Mutating a minibinder against archaeal elongation factor 1-beta

Target, elongation factor 1-beta from Archaea: MGDVIVLIRVMPEDVGTDIEAIREEVKKRIPEGVRLRGLETKDIAFGLKAINVVVQMKDGAGGPDAVQQSFEKIPHVQSAEIMDMGLL

Starting binder: GLYGDEFVRRILERARAASRSGRPVEVVAVLVARNREELLEILRAYKRVKDEIRRRGWSNVILVFEIYNEEGEALTRMAFRSPRANQ

The predicted pose of the binder on its target:
């Protein structure tokens, strides 16, 4: 009975999307009981950038899906996908 | 474009068939993005397919988009498991 670490990649709608605004929205949307462990902007291809978000939460509550879905609702986000999960 | 309505329809047909199988089934699309516009089109198509799978409540679908450039180098991968697969 430990925590899970989840890597979520947030993909913007376009190259011109304001990445800093999305980064700030991610921080605001971290639910109670979830710790933000990392927030890094990555180059994908053709000038498109994405945001890698690493969060930590207790196992067994369905929390990773809820966090991922919350990020999908951020303005100008095309999608958010769970890229990896691990137990601590 | 290559990844417009017809492409989305075809992937959804595969997803529907997968959902009826009674077991988790991967629906894998291996795709090439030749430029920014194609990459963005693929991302939009992925979102359309994922959203429709969720709206329809199809279970047992593991959607995978693997995206490469023209040189065969991997650009990114997106994967979604429907809410009812393995719950």
């Amino acid at each position: 009975m430990g925590d899970v670490i989840v890597l979520i990649r947030v993909m913007p709608e376009d190259v011109g999307t304001d990445i800093e605004a999305i980064r700030e929205e991610v921080k605001k949307r971290i639910p109670e009981g979830v710790r933000l462990r990392g927030l890094e902007t990555k180059d994908i291809a053709f000038g498109l950038k994405a945001i890698n978000v690493v969060v930590q939460m207790k196992d067994g509550a369905g929390g990773p899906d809820a966090v991922q879905q919350s990020f999908e609702k951020i303005p100008h986000v095309q999608s958010a996908e769970i890229m990896d999960m691990g137990l601590l | 474009g290559l990844y417009g309505d017809e492409f989305v329809r075809r992937i959804l047909e595969r997803a529907r068939a997968a959902s009826r199988s009674g077991r988790p089934v991967e629906v894998v699309a291996v795709l090439v993005a030749r430029n920014r516009e194609e990459l963005l089109e693929i991302l939009r198509a992925y979102k359309r397919v994922k959203d429709e799978i969720r709206r329809r409540g199809w279970s047992n679908v593991i959607l995978v988009f693997e995206i490469y450039n023209e040189e065969g180098e991997a650009l990114t991968r997106m994967a979604f498991r429907s809410p009812r697969a393995n719950q």

All structures here were computed rather than measured, as was every verdict on whether a change helped, hurt or left binding alone.

1. The first step was L2->P/Y46->F. Binder L2, in a loop, had no stable target contact, while Y46 on helix 2 hydrogen-bonded to and rested against target E81. The pair was predicted to strengthen binding greatly and became the working design. The binder repositioned, with its F46 against target Q78 and P2 still making no lasting contact. Losing the hydroxyl may have freed the helix to settle differently, though the proline could also have contributed.

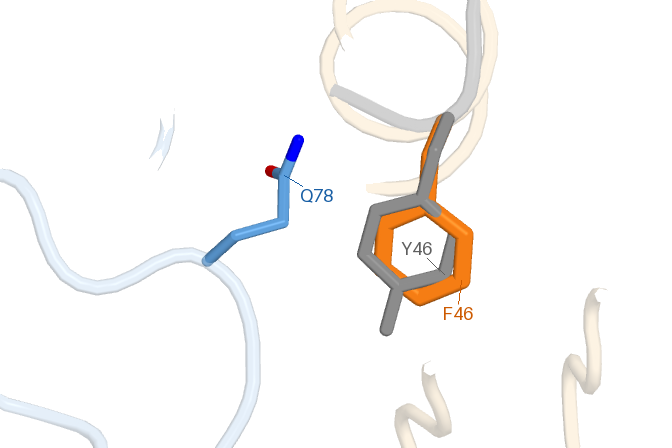
Y46->F near target Q78, with the old binder laid onto the new pose, the old side chain gray, the new one orange and target residues blue. These views use one predicted model apiece and draw its polar contacts as dashes; the discussion ignores those that don't recur across predictions.

2. R36->E/L40->R changed two helix 2 residues. R36 had touched target V15 and F46 and hydrogen-bonded to the latter's backbone; L40 had touched V15. The calculation favored this variant, and it was carried forward. E36 kept only the contact with target F46, but R40 retained V15 and added a salt bridge to target D14. Arginine plausibly suited this spot because its stem can cover a valine while its tip pairs with an acid.

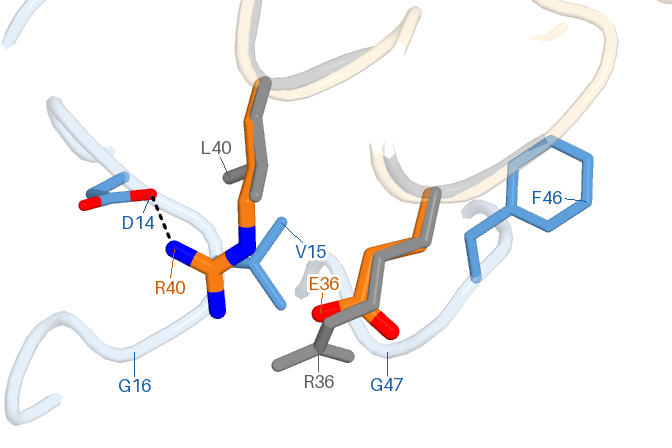
R36->E/L40->R with target D14, V15, G16, F46 and G47.

3. Next came N35->R/R77->W. The binder's loop residue N35 grazed target F46, and R77 on strand 3 lay across target E81 and M83, forming a salt bridge with E81. This was predicted to be deleterious. R35 remained peripheral, and W77 touched both partners but could not pair charges. That loss may have mattered, although new salt bridges appeared from binder R44 to target D14 and binder R81 to target E81.

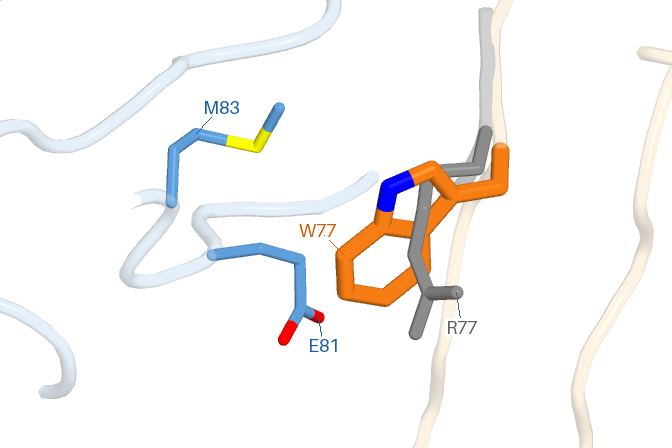
R77->W beside target E81 and M83.

4. In F46->W/A79->R, the binder's F46 had rested on target Q78, while A79 had touched target E81 and made a backbone hydrogen bond to S79. The calculation strongly disfavored the pair. W46 gained hydrogen bonds to Q78, but binder K50 lost one, and position 79 lost its backbone bond. The extra bulk may have pried strand 3 away from the target.

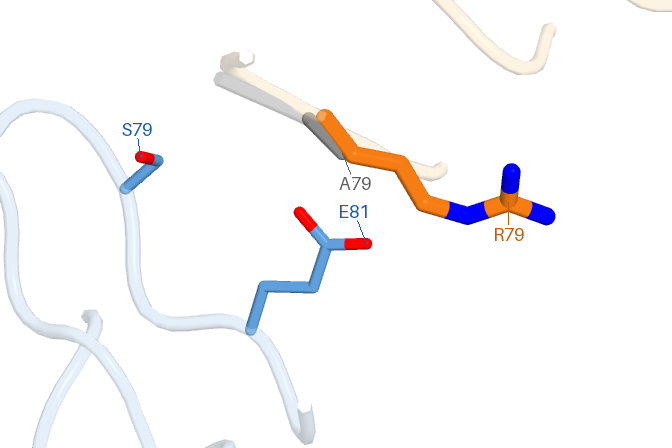
A79->R near target S79 and E81.

5. L43->Q/R77->N altered both helix 2 and strand 3. L43 had contacted target E13 and D14, with a backbone hydrogen bond to Q78, and R77 had held E81 and M83. The change was predicted to be very damaging. No reliable pose emerged, so the new contacts were unknown. Giving up a nonpolar side chain and a salt bridge together was a plausible cause.

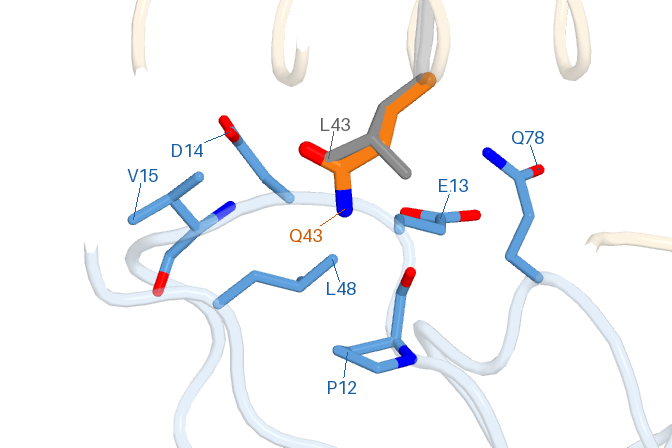
L43->Q laid onto the earlier pose, with target P12, E13, D14, V15, L48 and Q78.

6. F46->N/E70->A replaced the binder's ring on target Q78 and a loop glutamate with no persistent target contact. Binding was predicted to weaken sharply. A70 found no partner. N46 hydrogen-bonded to Q78, yet binder K50 lost a bond to that residue and L43 left target E13. A small amide probably supported this region less well than the phenyl ring.

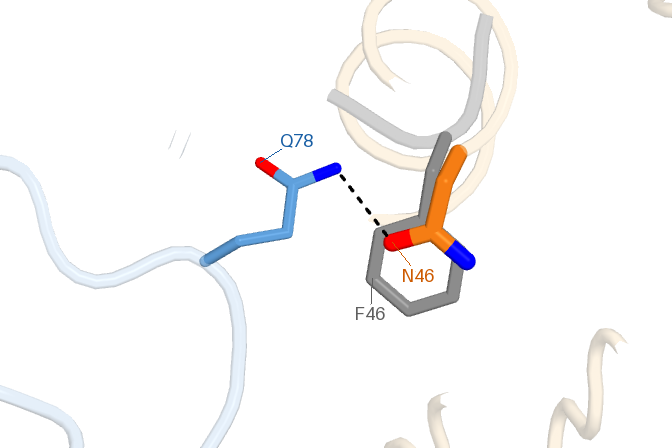
F46->N next to target Q78.

7. K47->N/K50->E removed two lysines from helix 2. K47 had leaned on target E13, and K50 had hydrogen-bonded to both the side chain and backbone of target Q78. The prediction was strongly deleterious, and the binder could not be placed with confidence. Glutamate cannot donate those bonds, and the shift toward negative charge likely suited this acidic surface poorly.

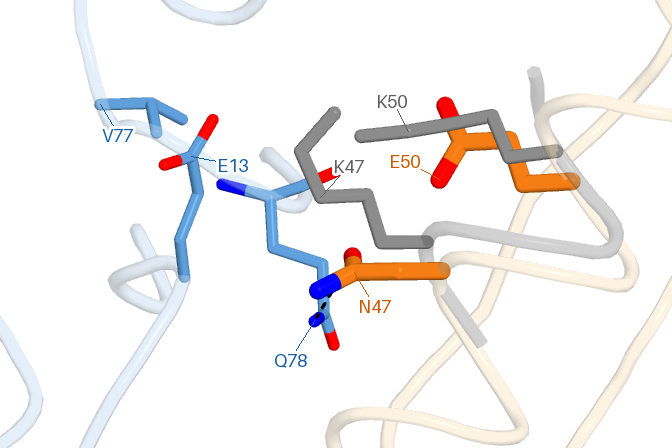
K47->N/K50->E with target E13, V77 and Q78.

8. V30->R/S59->K involved a strand 1 residue and a loop residue, neither in regular contact with the target. The pair was predicted to be advantageous and joined the working design. The new side chains made no lasting target contact either, so the interface did not explain the gain. A general attraction to the acidic target was one possibility.

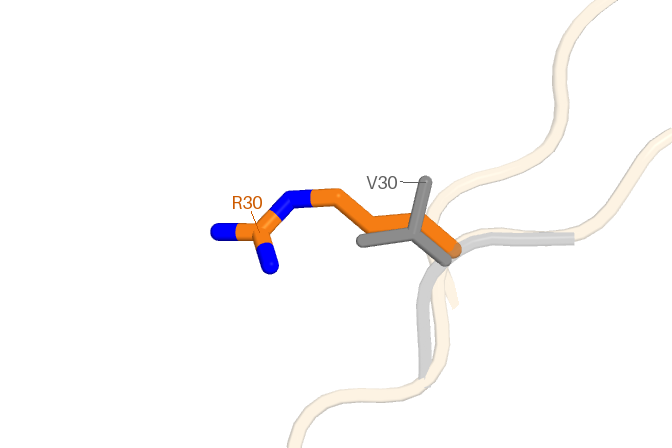
V30->R, with no target residue close enough to draw.

9. R77->H/M78->E changed neighbors on strand 3. R77 had engaged target E81 and M83, while M78 had nestled against target M11, Q78 and S79. A large drop in binding was predicted. In a shifted pose, H77 kept M83 and made a backbone hydrogen bond to target R9. E78 formed a salt bridge with R9 but sat near the like-charged E81. The new bonds apparently could not repay the lost methionine packing and the broken salt bridges of binder R77 and R40.

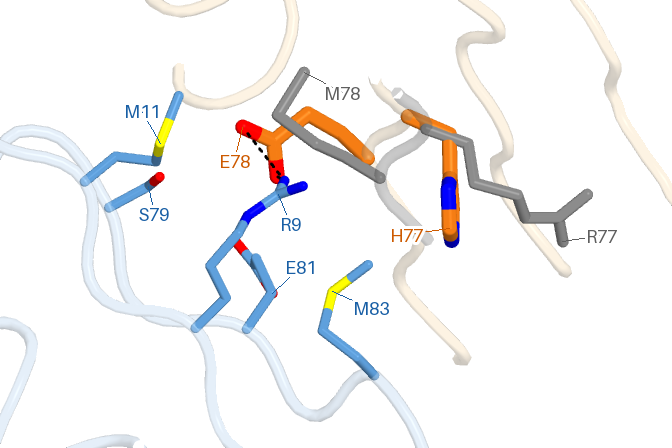
R77->H/M78->E with target R9, M11, S79, E81 and M83, the old binder laid onto the new pose.

10. Before A33->V/R40->W, binder A33 on strand 1 only brushed target F46, and R40 engaged target D14 and V15. This step was heavily disfavored by the calculation. V33 made fuller contact with target F46 and W40 kept V15, but the D14 salt bridge disappeared, and binder M78 lost target Q78. Added nonpolar surface seemed a poor trade for the charge pair.

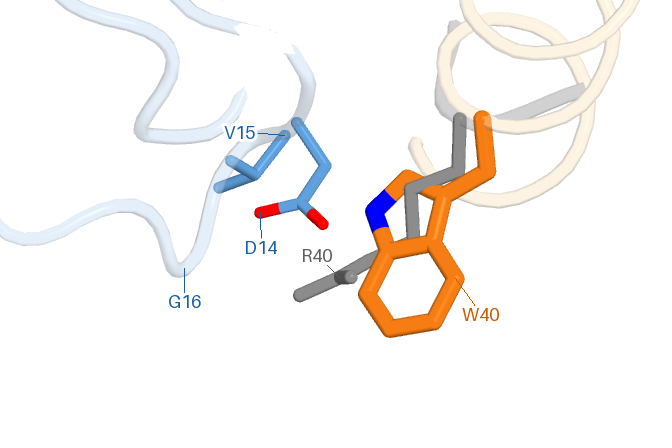
R40->W near target D14, V15 and G16.

11. M78->S/F80->N replaced the binder methionine lying on target M11, Q78 and S79, plus a phenylalanine that skimmed target E72. The result was predicted to be highly damaging. S78 hardly reached those three partners, N80 stayed marginal, and binder A79 lost its backbone bond to S79. Serine was probably too short to fill the space, though removing F80 could also have loosened the binder's fold.

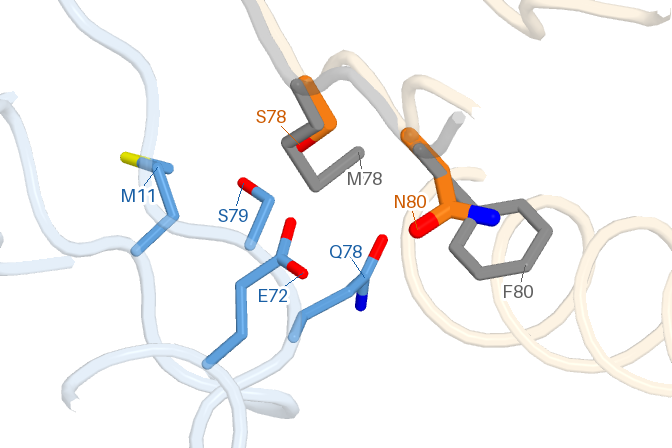
M78->S/F80->N with target M11, E72, Q78 and S79.

12. R40->M/L43->T took on two helix residues, R40 facing target D14 and V15, and L43 facing E13, D14 and Q78. Much weaker binding was predicted. The binder moved, leaving M40 on target L48 and Q78 and T43 only faintly in contact. Binder K50 gained salt bridges to target E72 and E81, but these apparently did not replace the hold on the target's E13 to V15 loop.

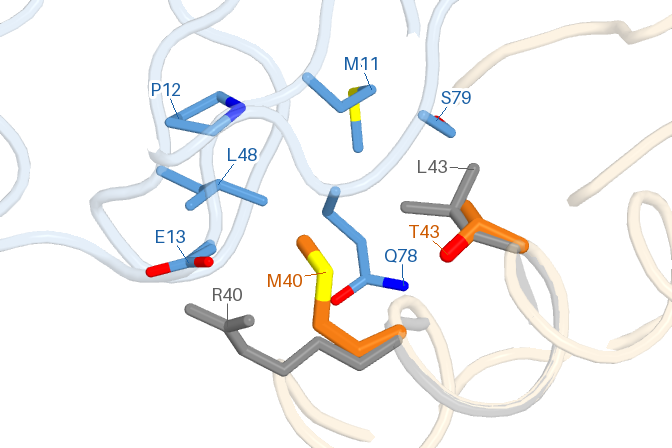
R40->M/L43->T with target M11, P12, E13, L48, Q78 and S79, the old binder laid onto the new pose.

13. N35->H/L43->R paired a mutation at the rim, where N35 grazed target F46, with one at the center, where L43 met target E13, D14 and Q78. The calculation came out strongly against it and gave no trustworthy pose. Despite the nearby acids, arginine may have been too long and polar for leucine's place. Every replacement of L43 had fared badly, though always alongside another mutation.

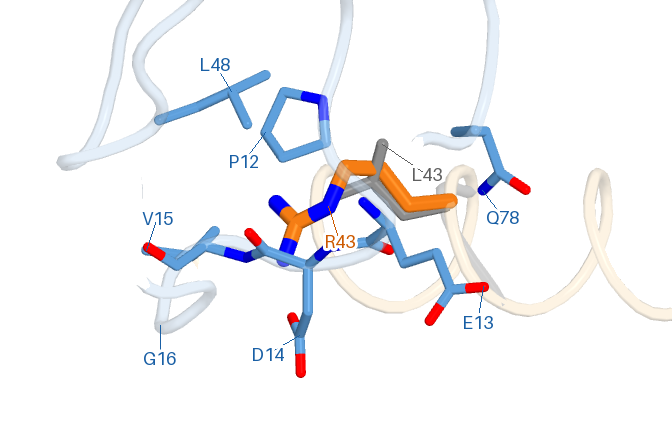
L43->R laid onto the earlier pose, with target P12, E13, D14, V15, G16, L48 and Q78.

14. R77->N/M78->R returned to strand 3, where R77 contacted target E81 and M83, and M78 contacted M11, Q78 and S79. It was predicted to be markedly deleterious. N77 lost steady contact altogether. R78 kept M11 and Q78 and hydrogen-bonded to the backbone of target P12, but binder L43 and K50 each lost a bond to Q78. Moving the arginine one position along seemed no substitute for pairing it with E81.

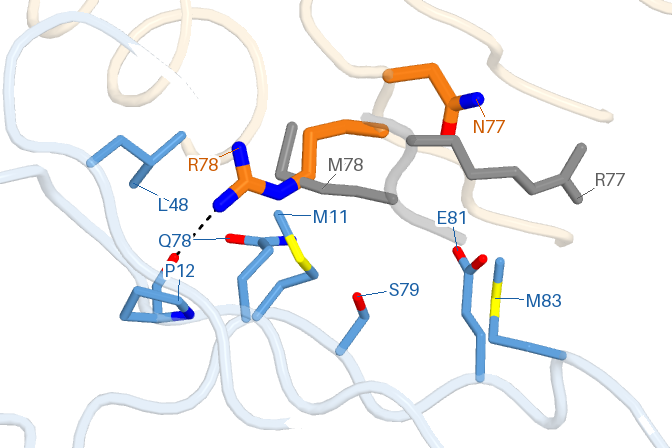
R77->N/M78->R with target M11, P12, L48, Q78, S79, E81 and M83.

15. In R34->Q/E36->W, the binder's loop residue R34 had been at the fringe of target F46, and E36 had rested on it. The pair was predicted to weaken binding substantially. Q34 stayed at the fringe, whereas W36 switched to target V15 and binder R40 lost its contact there. The large ring may have crowded the arginine aside.

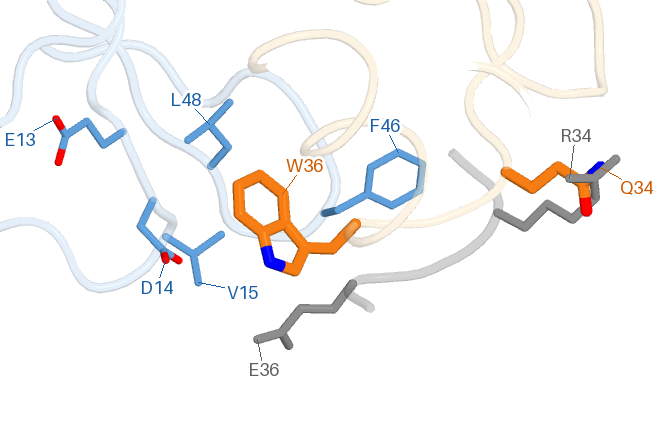
R34->Q/E36->W with target E13, D14, V15, F46 and L48.

16. R40->Y/F46->T exchanged the binder's arginine at target D14 and V15 and its phenylalanine at target Q78. The calculation disfavored this by a wide margin. Y40 kept V15 and T46 kept Q78, but the D14 salt bridge and binder A79's backbone bond were gone. A new salt bridge from binder K47 to target E13 apparently fell short of compensating. Like tryptophan and methionine, tyrosine offered D14 no positive charge.

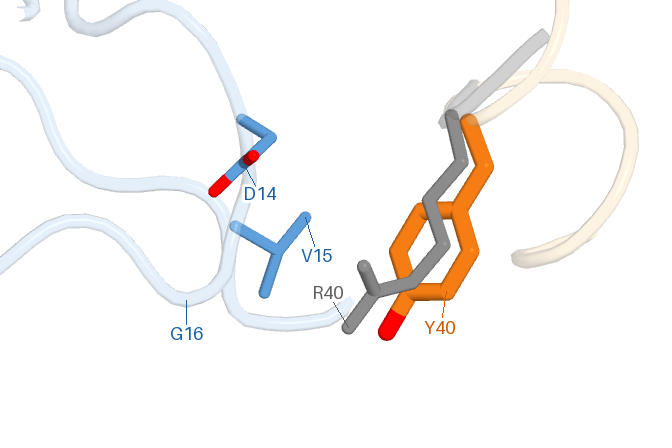
R40->Y near target D14, V15 and G16.

17. E36->V/K47->Y replaced binder residues that touched target F46 and E13, respectively. The change was predicted to be damaging. V36 reached both target V15 and F46, while Y47 only brushed E13 and Q78. Losing the lysine beside an acidic residue may have outweighed the extra nonpolar contact.

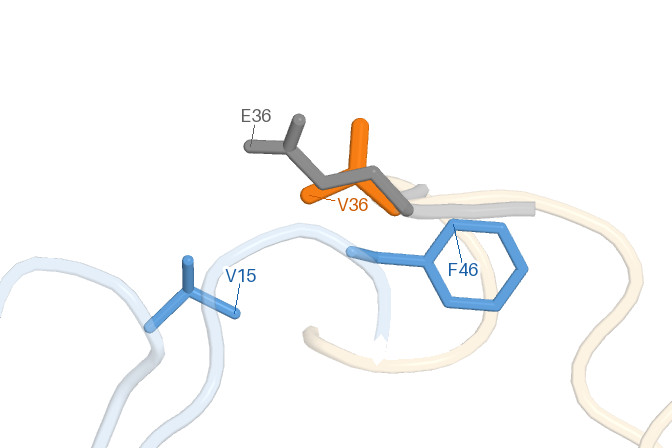
E36->V with target V15 and F46.

The best design overall came from step 8 and carried L2->P/V30->R/R36->E/L40->R/Y46->F/S59->K. It had a confidently modelled interface and was predicted to bind far better than the starting binder.

Final binder: GPYGDEFVRRILERARAASRSGRPVEVVARLVARNEEELREILRAFKRVKDEIRRRGWKNVILVFEIYNEEGEALTRMAFRSPRANQ

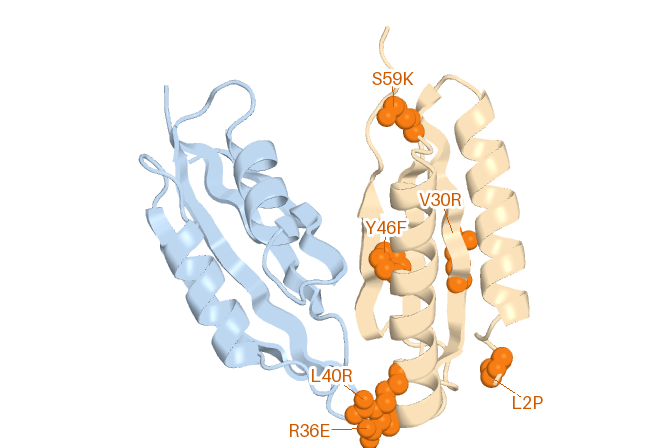
The final complex, with the target pale blue, the binder pale orange and side chains that differ from the start as orange spheres.

The predictions favored an interface carried by binder helix 2 and strand 3, although paired mutations left each residue's share uncertain. On the helix, they favored arginine at 40 for target D14 and V15, leucine at 43 against E13 and D14, phenylalanine at 46 against Q78, and lysines at 47 and 50 for E13 and Q78. Binder E36 and L39 covered target F46. On the strand, they favored arginine at 77 for target E81 and M83, methionine at 78 against M11, and a small alanine at 79 with its backbone bonded to target S79. The unvaried binder T76 hydrogen-bonded to target R9.

The calculations disfavored variants that removed the charge at binder positions 40, 47, 50 or 77, put polar side chains at 43 or 78, replaced the phenylalanine at 46, or added bulk at 36 or 79. New hydrogen bonds and salt bridges did not rescue designs that gave up these contacts.